Biochemist: The target is a YdhG-like domain-containing protein from Bacteroidota: MQKTKPKDIDEYISGFPKNIQDHLQEIRNTVKNAAPDATEAIKYDMPTFMLSGNLVHFAAFKNHIGFYPVPRNSDEFKEELSDFKGEKSTVQFSFDKPLPLDLIDRIVRYQVKKNLGK

The starting binder is a nanobody, numbered sequentially along its chain: QVQLVESGGGLVQAGGSLRLSCAASGFTLSGSLAAWFRRAPGKEREFVAYINSFGYVMEYTDSVKGRFTISRDHAKNTVSLQMNSLRPEDTAVYYCAKIDNWGFGSKTYWGQGTRVTVSA

In silico complex, binder last:
């Protein structure tokens, strides 16, 4: 076996170059601020926040960070999310642009309401 | 066993205000996410508002934003819902909930509810 699953988000982040680590920490902190009661985990080999089940996942790829789920069908977010690459319920945040931290915060708050409403 | 008791419901004219209170006994609300839900006649229970365990993150369903304010008082072990500019569609039984998040799952404790009736 050439590869081990990271045991927590700190270990996951430590495996990347510094600039990618900084991006990952910015997203992590934004999620923590938006959902302070969520707990951290690793699921599907990627950073996951949990609050009444899975809340959001994110991971670094070659040229972007992937973030899931996002409410592409919501009237609140539909137009804004159309500016970002991704499929169905995913979004890609390119490394060559600033992270849209305000959008991420609003998505996480939406997902908390969705999880609590189930 | 957590026991949650809602109070403050009643009959009110449209445009009026009510303040609901939720008191916990047997446990503290500190360290737990708290929320209000409501069930209108003939409908499923729906989310109204929540407040995080520390008291500084609050979210509301769209239909009550700007009219309702959730708050908590750690010293009194209570959560409150201030309801202003009430409308007939706010008529429902309102339930307090304590939500314990364990990471891989959660447990919700429900109160018995308090009835709010808003007349036209």

Structural biologist: All structures and binding effects here come from computational predictions of the complex, not from measurements.

Biochemist: What does L33->F in the binder's CDR1 do?

Structural biologist: It is predicted to impair binding severely, so the starting design remains our reference. Leucine rests against target D37, L51 and L116, whereas the phenylalanine design cannot be placed reliably. The ring is probably too bulky for that space.

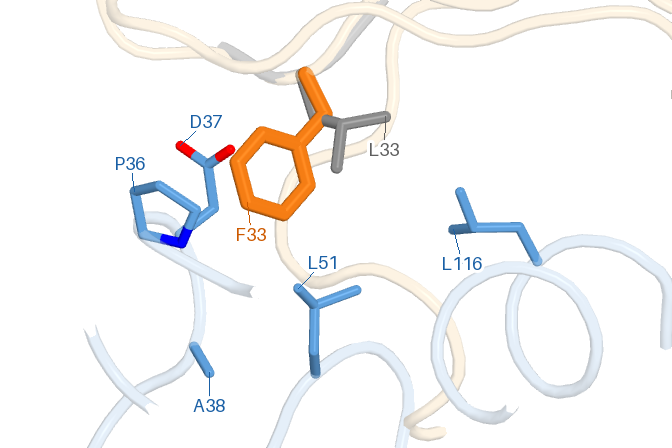
L33->F laid onto the earlier pose, with the old side chain gray, the new one orange and target residues, including D37, L51 and L116, blue. In every panel, a dashed line is a polar contact in that particular model; the text follows the consensus of the predictions, so the two can differ.

Biochemist: And N52->S in CDR2?

Structural biologist: The modelled interaction gets stronger, and this design becomes the reference. Asparagine only grazes target P36 and D37, while serine settles against P36, although binder Y56 loses its contact there. A smaller side chain seems to fit better beside the proline.

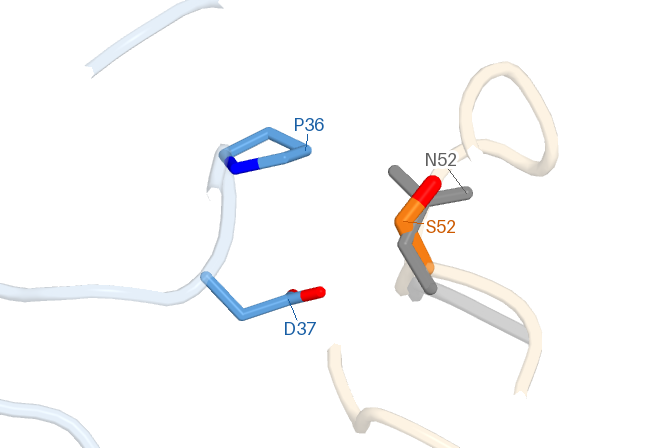
N52->S beside target P36 and D37.

Biochemist: How does W102->S in CDR3 fare?

Structural biologist: It is predicted to improve binding and joins the reference. Tryptophan and serine alike merely brush target T39, so the contacts don't explain the gain.

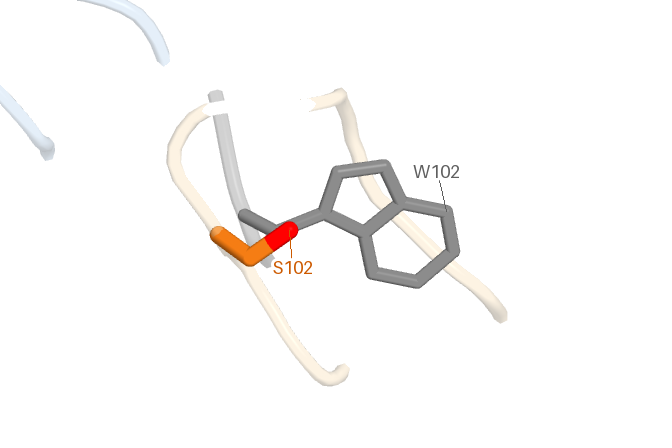
W102->S, with no target residue near enough to draw.

Biochemist: What about I99->L in the same loop?

Structural biologist: The calculation disfavors it. Isoleucine hardly reaches target S52; leucine packs against target L51 and S52, but binder L33 loses its contact with L51. The new packing may come at the expense of a more useful arrangement.

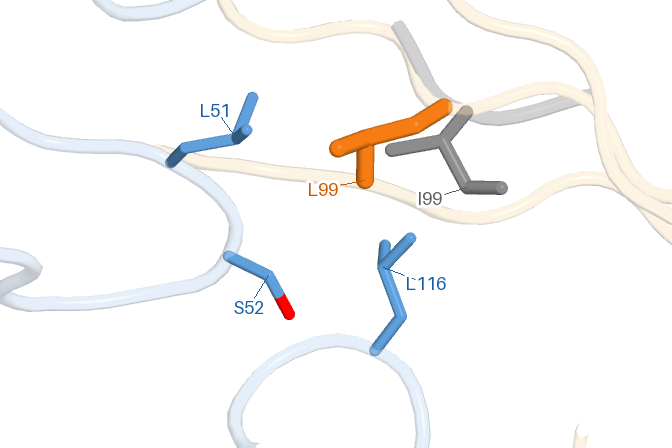
I99->L with target L51, S52 and L116.

Biochemist: What happens with the binder substitution L33->Q?

Structural biologist: The modelled interaction gets much weaker. Leucine lies against target D37 and L51 in the reference, and with glutamine no dependable complex emerges. A polar amide is probably a poor partner for the hydrophobic L51.

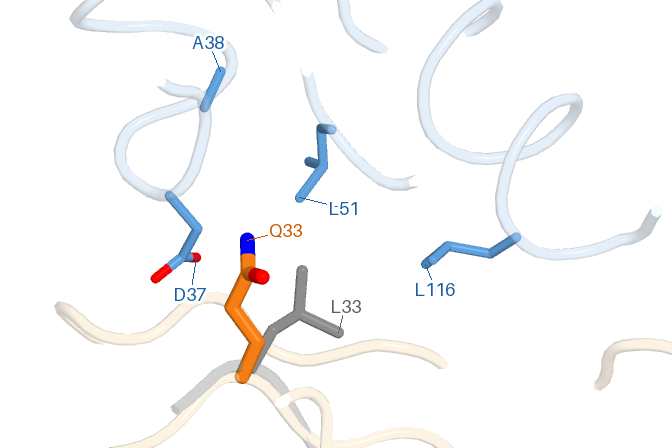
L33->Q laid onto the earlier pose, near target D37, L51 and L116.

Biochemist: And the shorter amide, L33->N?

Structural biologist: That is also predicted to be very damaging. The binder's placement becomes uncertain, so I can't say what replaces leucine's packing on target D37 and L51. Taken with phenylalanine and glutamine, it suggests that both shape and nonpolar character matter here.

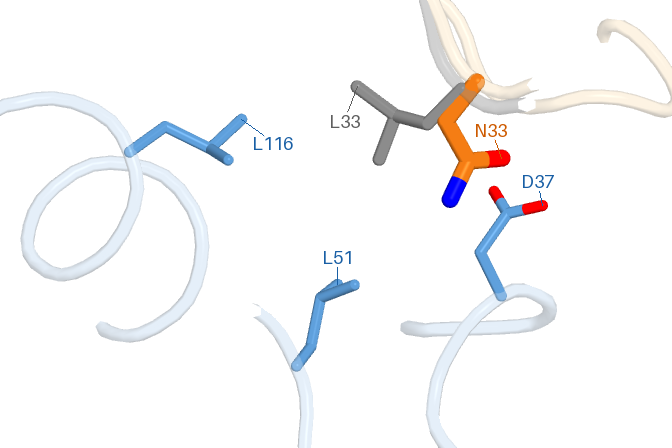
L33->N laid onto the earlier pose, near target D37, L51 and L116.

Biochemist: What does N101->V do in CDR3?

Structural biologist: It is strongly disfavored by the calculation. Asparagine hydrogen-bonds to the backbone of target D37 and M50 and leans on L51. Valine packs against D37 and L51, and binder I99 gains contact with target L116, but valine's side chain cannot form hydrogen bonds. The packing apparently doesn't make up for them.

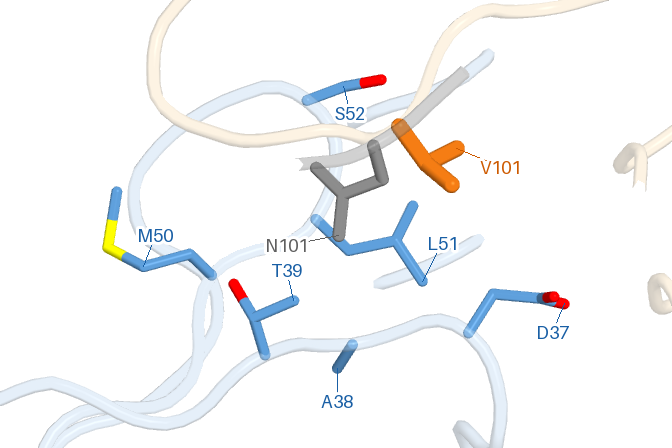
N101->V among target D37, M50, L51 and their neighbors.

Biochemist: Back in CDR2, how about S52->H?

Structural biologist: Predicted binding is greatly impaired. Serine sits against target P36, while histidine leaves the complex without a trustworthy arrangement. Its ring likely needs more room than the site offers.

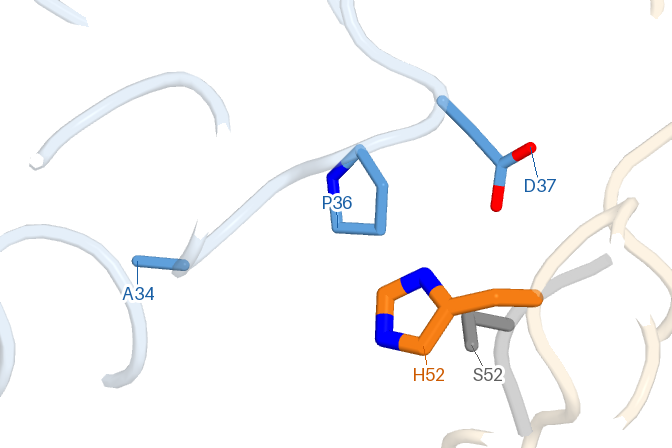
Binder S52->H near target A34, P36 and D37.

Biochemist: And Y50->N in that loop?

Structural biologist: The modelled interaction weakens sharply. Tyrosine covers V112 and L116 on a target helix, and the asparagine design has no well-defined docking. A short amide presumably cannot cover this hydrophobic patch as an aromatic ring does.

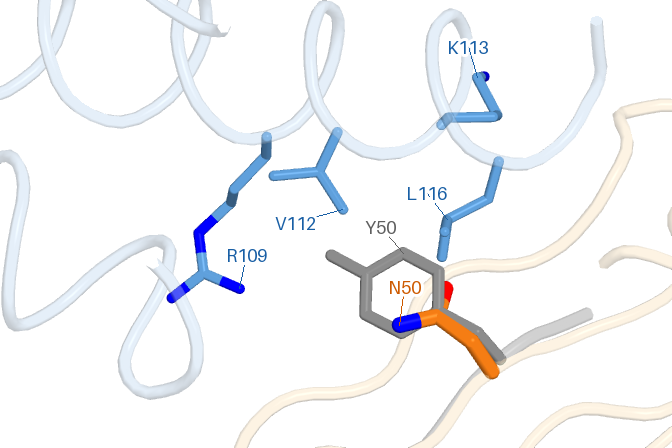
Y50->N facing target R109, V112, K113 and L116.

Biochemist: What comes of I99->W in CDR3?

Structural biologist: It is predicted to be highly damaging. Where isoleucine skims target S52, tryptophan presses on target L116. In the binder's framework, F47 loses contact with L116 and F37 picks up target G117. The large indole may disturb how the framework meets that helix.

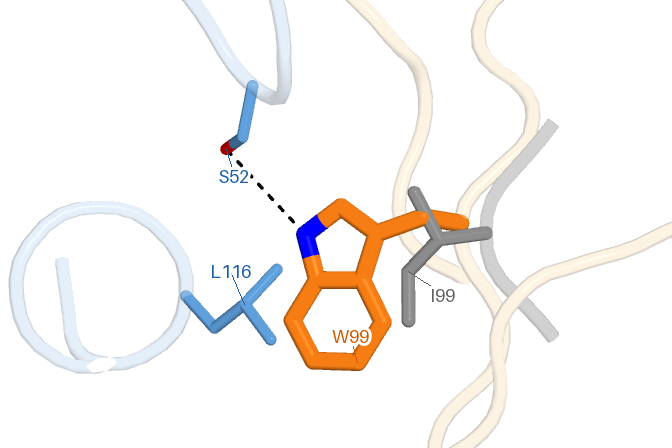
I99->W with target S52 and L116.

Biochemist: How does the binder respond to E59->Y?

Structural biologist: The calculation disfavors it heavily. Glutamate packs against target R109 and K113 and forms salt bridges with them; with tyrosine, the binding geometry is unresolved. Losing the negative charge opposite this basic patch is a plausible cause.

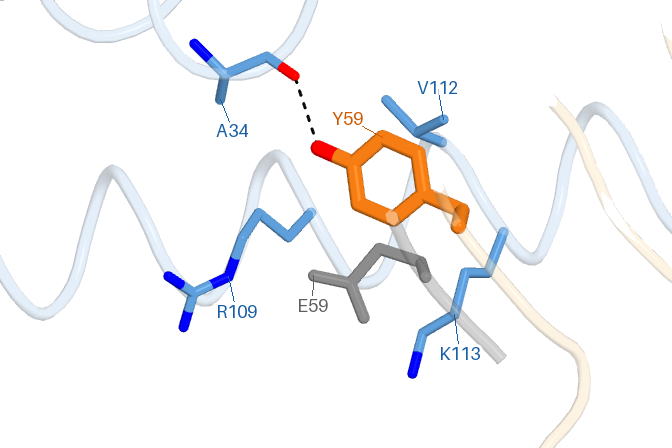
E59->Y near target R109, V112 and K113.

Biochemist: What about S53->E in CDR2?

Structural biologist: It is predicted to impair binding. Serine hydrogen-bonds to target D37 through its backbone and its hydroxyl. Glutamate keeps the backbone bond but loses the side-chain one and brings a negative charge near the aspartate. Binder L33 gains a backbone hydrogen bond to D37, seemingly too little to compensate.

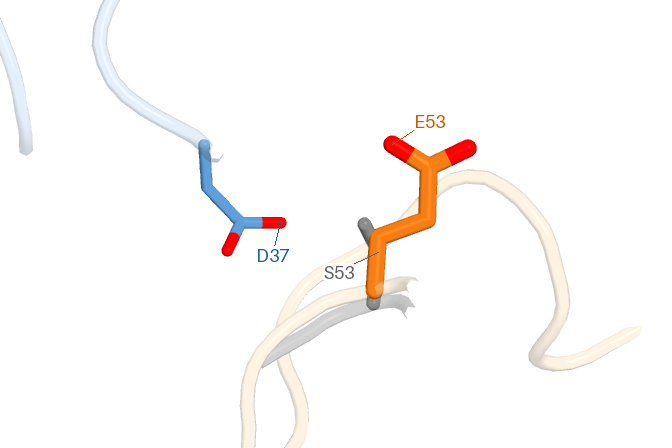
S53->E next to target D37.

Biochemist: And N101->L in CDR3?

Structural biologist: The modelled interaction gets far weaker, and no convincing pose is found. Like valine, leucine lacks the amide that bonds to the backbone of target D37 and M50, which supports the idea that this position needs hydrogen bonding.

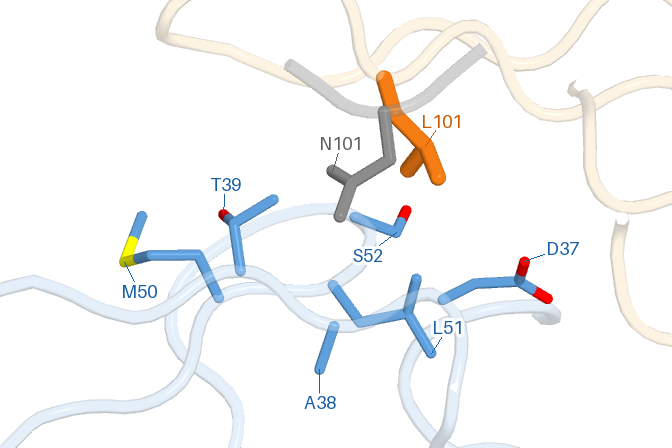
N101->L among target D37, M50, L51 and their neighbors.

Biochemist: What does S52->R do in the binder?

Structural biologist: It is predicted to damage binding badly. Serine's contact with target P36 gives way to a complex too uncertain to interpret. As with histidine, crowding is the likely problem.

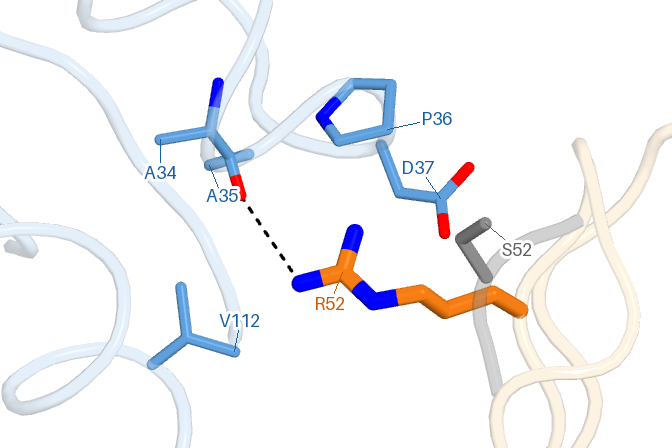
Binder S52->R near target P36, D37 and V112.

Biochemist: How about A34->P in CDR1?

Structural biologist: The calculation strongly disfavors it and yields no reliable placement. This alanine has no consistent contact with the target, so direct contacts offer no explanation. Proline might distort the backbone next to binder L33.

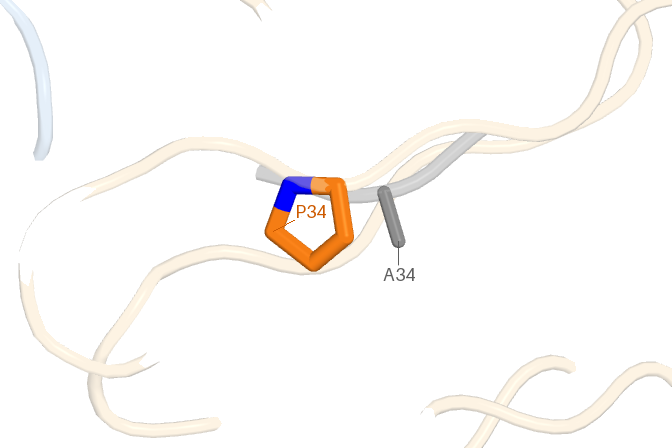
Binder A34->P, with no target residue close enough to show.

Biochemist: And S52->N, restoring the binder's starting residue?

Structural biologist: The modelled interaction gets weaker, so serine stays. Asparagine again makes only glancing contact with target P36 and D37, and binder Y56 returns to P36. The preference for serine thus holds with binder S102 present too.

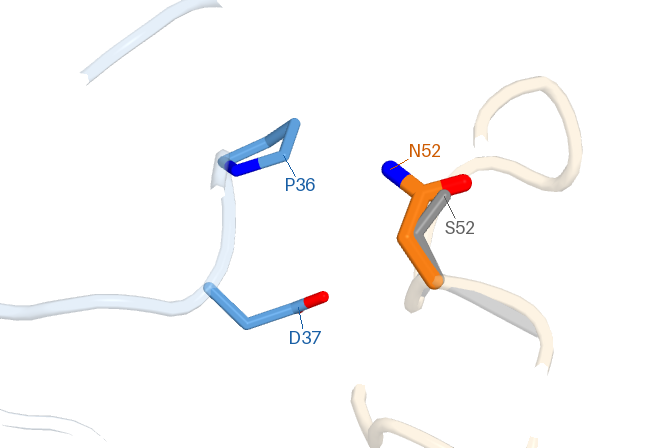
Binder S52->N beside target P36 and D37.

Biochemist: What happens next door with S53->F?

Structural biologist: Binding is predicted to suffer greatly, and the binder's orientation is left in doubt. Phenylalanine has no hydroxyl to offer target D37, and its bulk may also disrupt the backbone hydrogen bond that glutamate preserves.

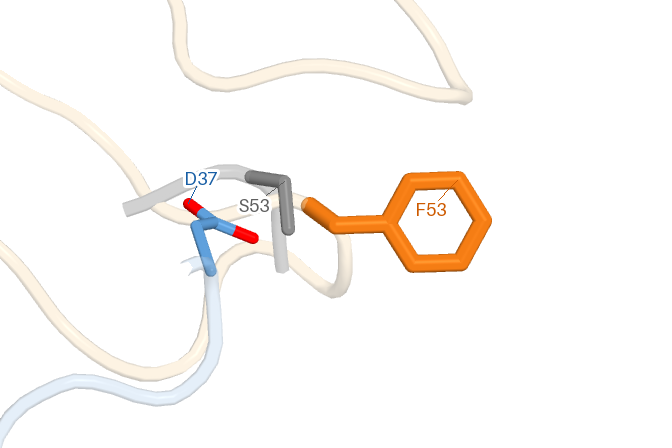
S53->F next to target D37.

Biochemist: And F54->N in the same loop?

Structural biologist: It is predicted to be highly advantageous, and the reference now includes it. Phenylalanine makes no lasting contact with the target, whereas asparagine packs against target P36, and binder V57 gains contact with target R109. The smaller, polar residue may let CDR2 sit more snugly.

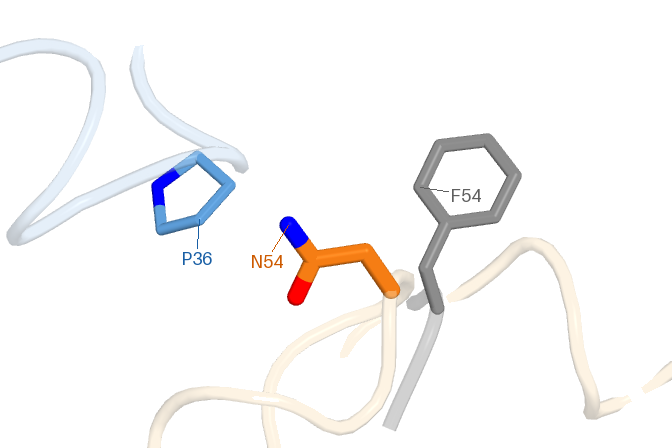
F54->N beside target P36.

Biochemist: What does V57->W do in CDR2?

Structural biologist: It is predicted to impair binding, so valine stays. Valine touches target P36 and R109. Tryptophan keeps those contacts, adds target A34 and D105, and hydrogen-bonds to the backbone of target N33, while binder L33 gains target L116. However, binder E59 loses its salt bridge with target K113, which may outweigh the wider contact.

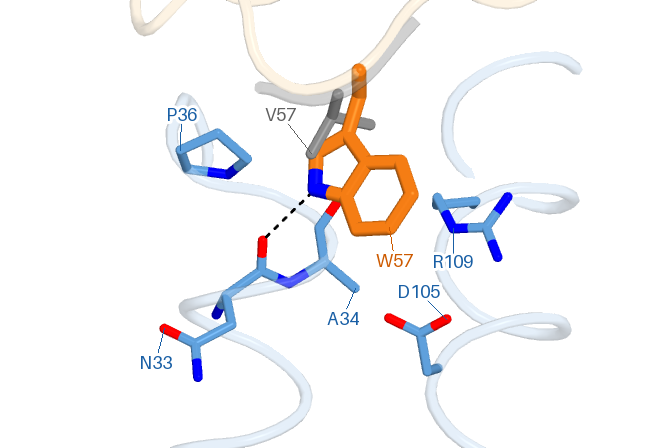
V57->W with target N33, A34, P36, D105 and R109.

Biochemist: Which design comes out best overall?

Structural biologist: The one combining N52->S, W102->S and F54->N. It is predicted to bind far better than the start, with a confidently modelled interface. Its sequence is: QVQLVESGGGLVQAGGSLRLSCAASGFTLSGSLAAWFRRAPGKEREFVAYISSNGYVMEYTDSVKGRFTISRDHAKNTVSLQMNSLRPEDTAVYYCAKIDNSGFGSKTYWGQGTRVTVSA

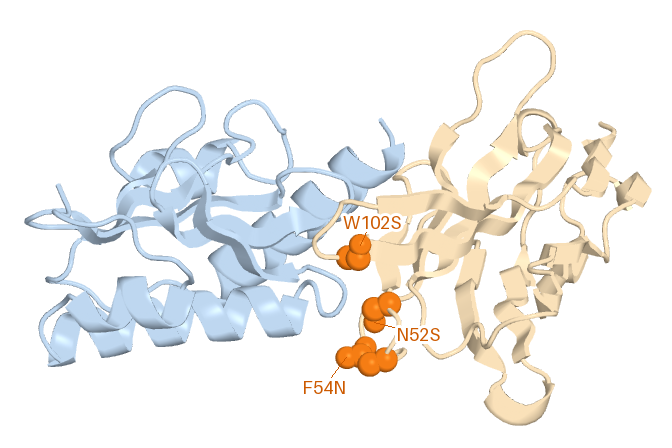
The final complex, with the target pale blue, the binder pale orange and side chains that differ from the start as orange spheres.

Biochemist: So what does this target want from a binder?

Structural biologist: Around target P36 and D37, the predictions favor compact polar residues in the binder: S52 and N54 against the proline, and S53 hydrogen-bonding to the aspartate. They also favor an amide at binder position 101 for the backbone of target D37 and M50.

The nonpolar surfaces are best met by binder L33 on target L51, with the binder's aromatic F37, F47 and Y50 around target L116. Target R109 and K113 call for the binder's acidic E59, with a modest valine at 57 nearby.

The calculations argue against larger residues at binder positions 52 and 57, a ring or amide at 33, proline at 34, a short amide at 50, acid or bulk at 53, losing the charge at 59, leucine or tryptophan for I99, and hydrophobic replacements at 101. Extra contacts tend not to be favored when they displace existing ones.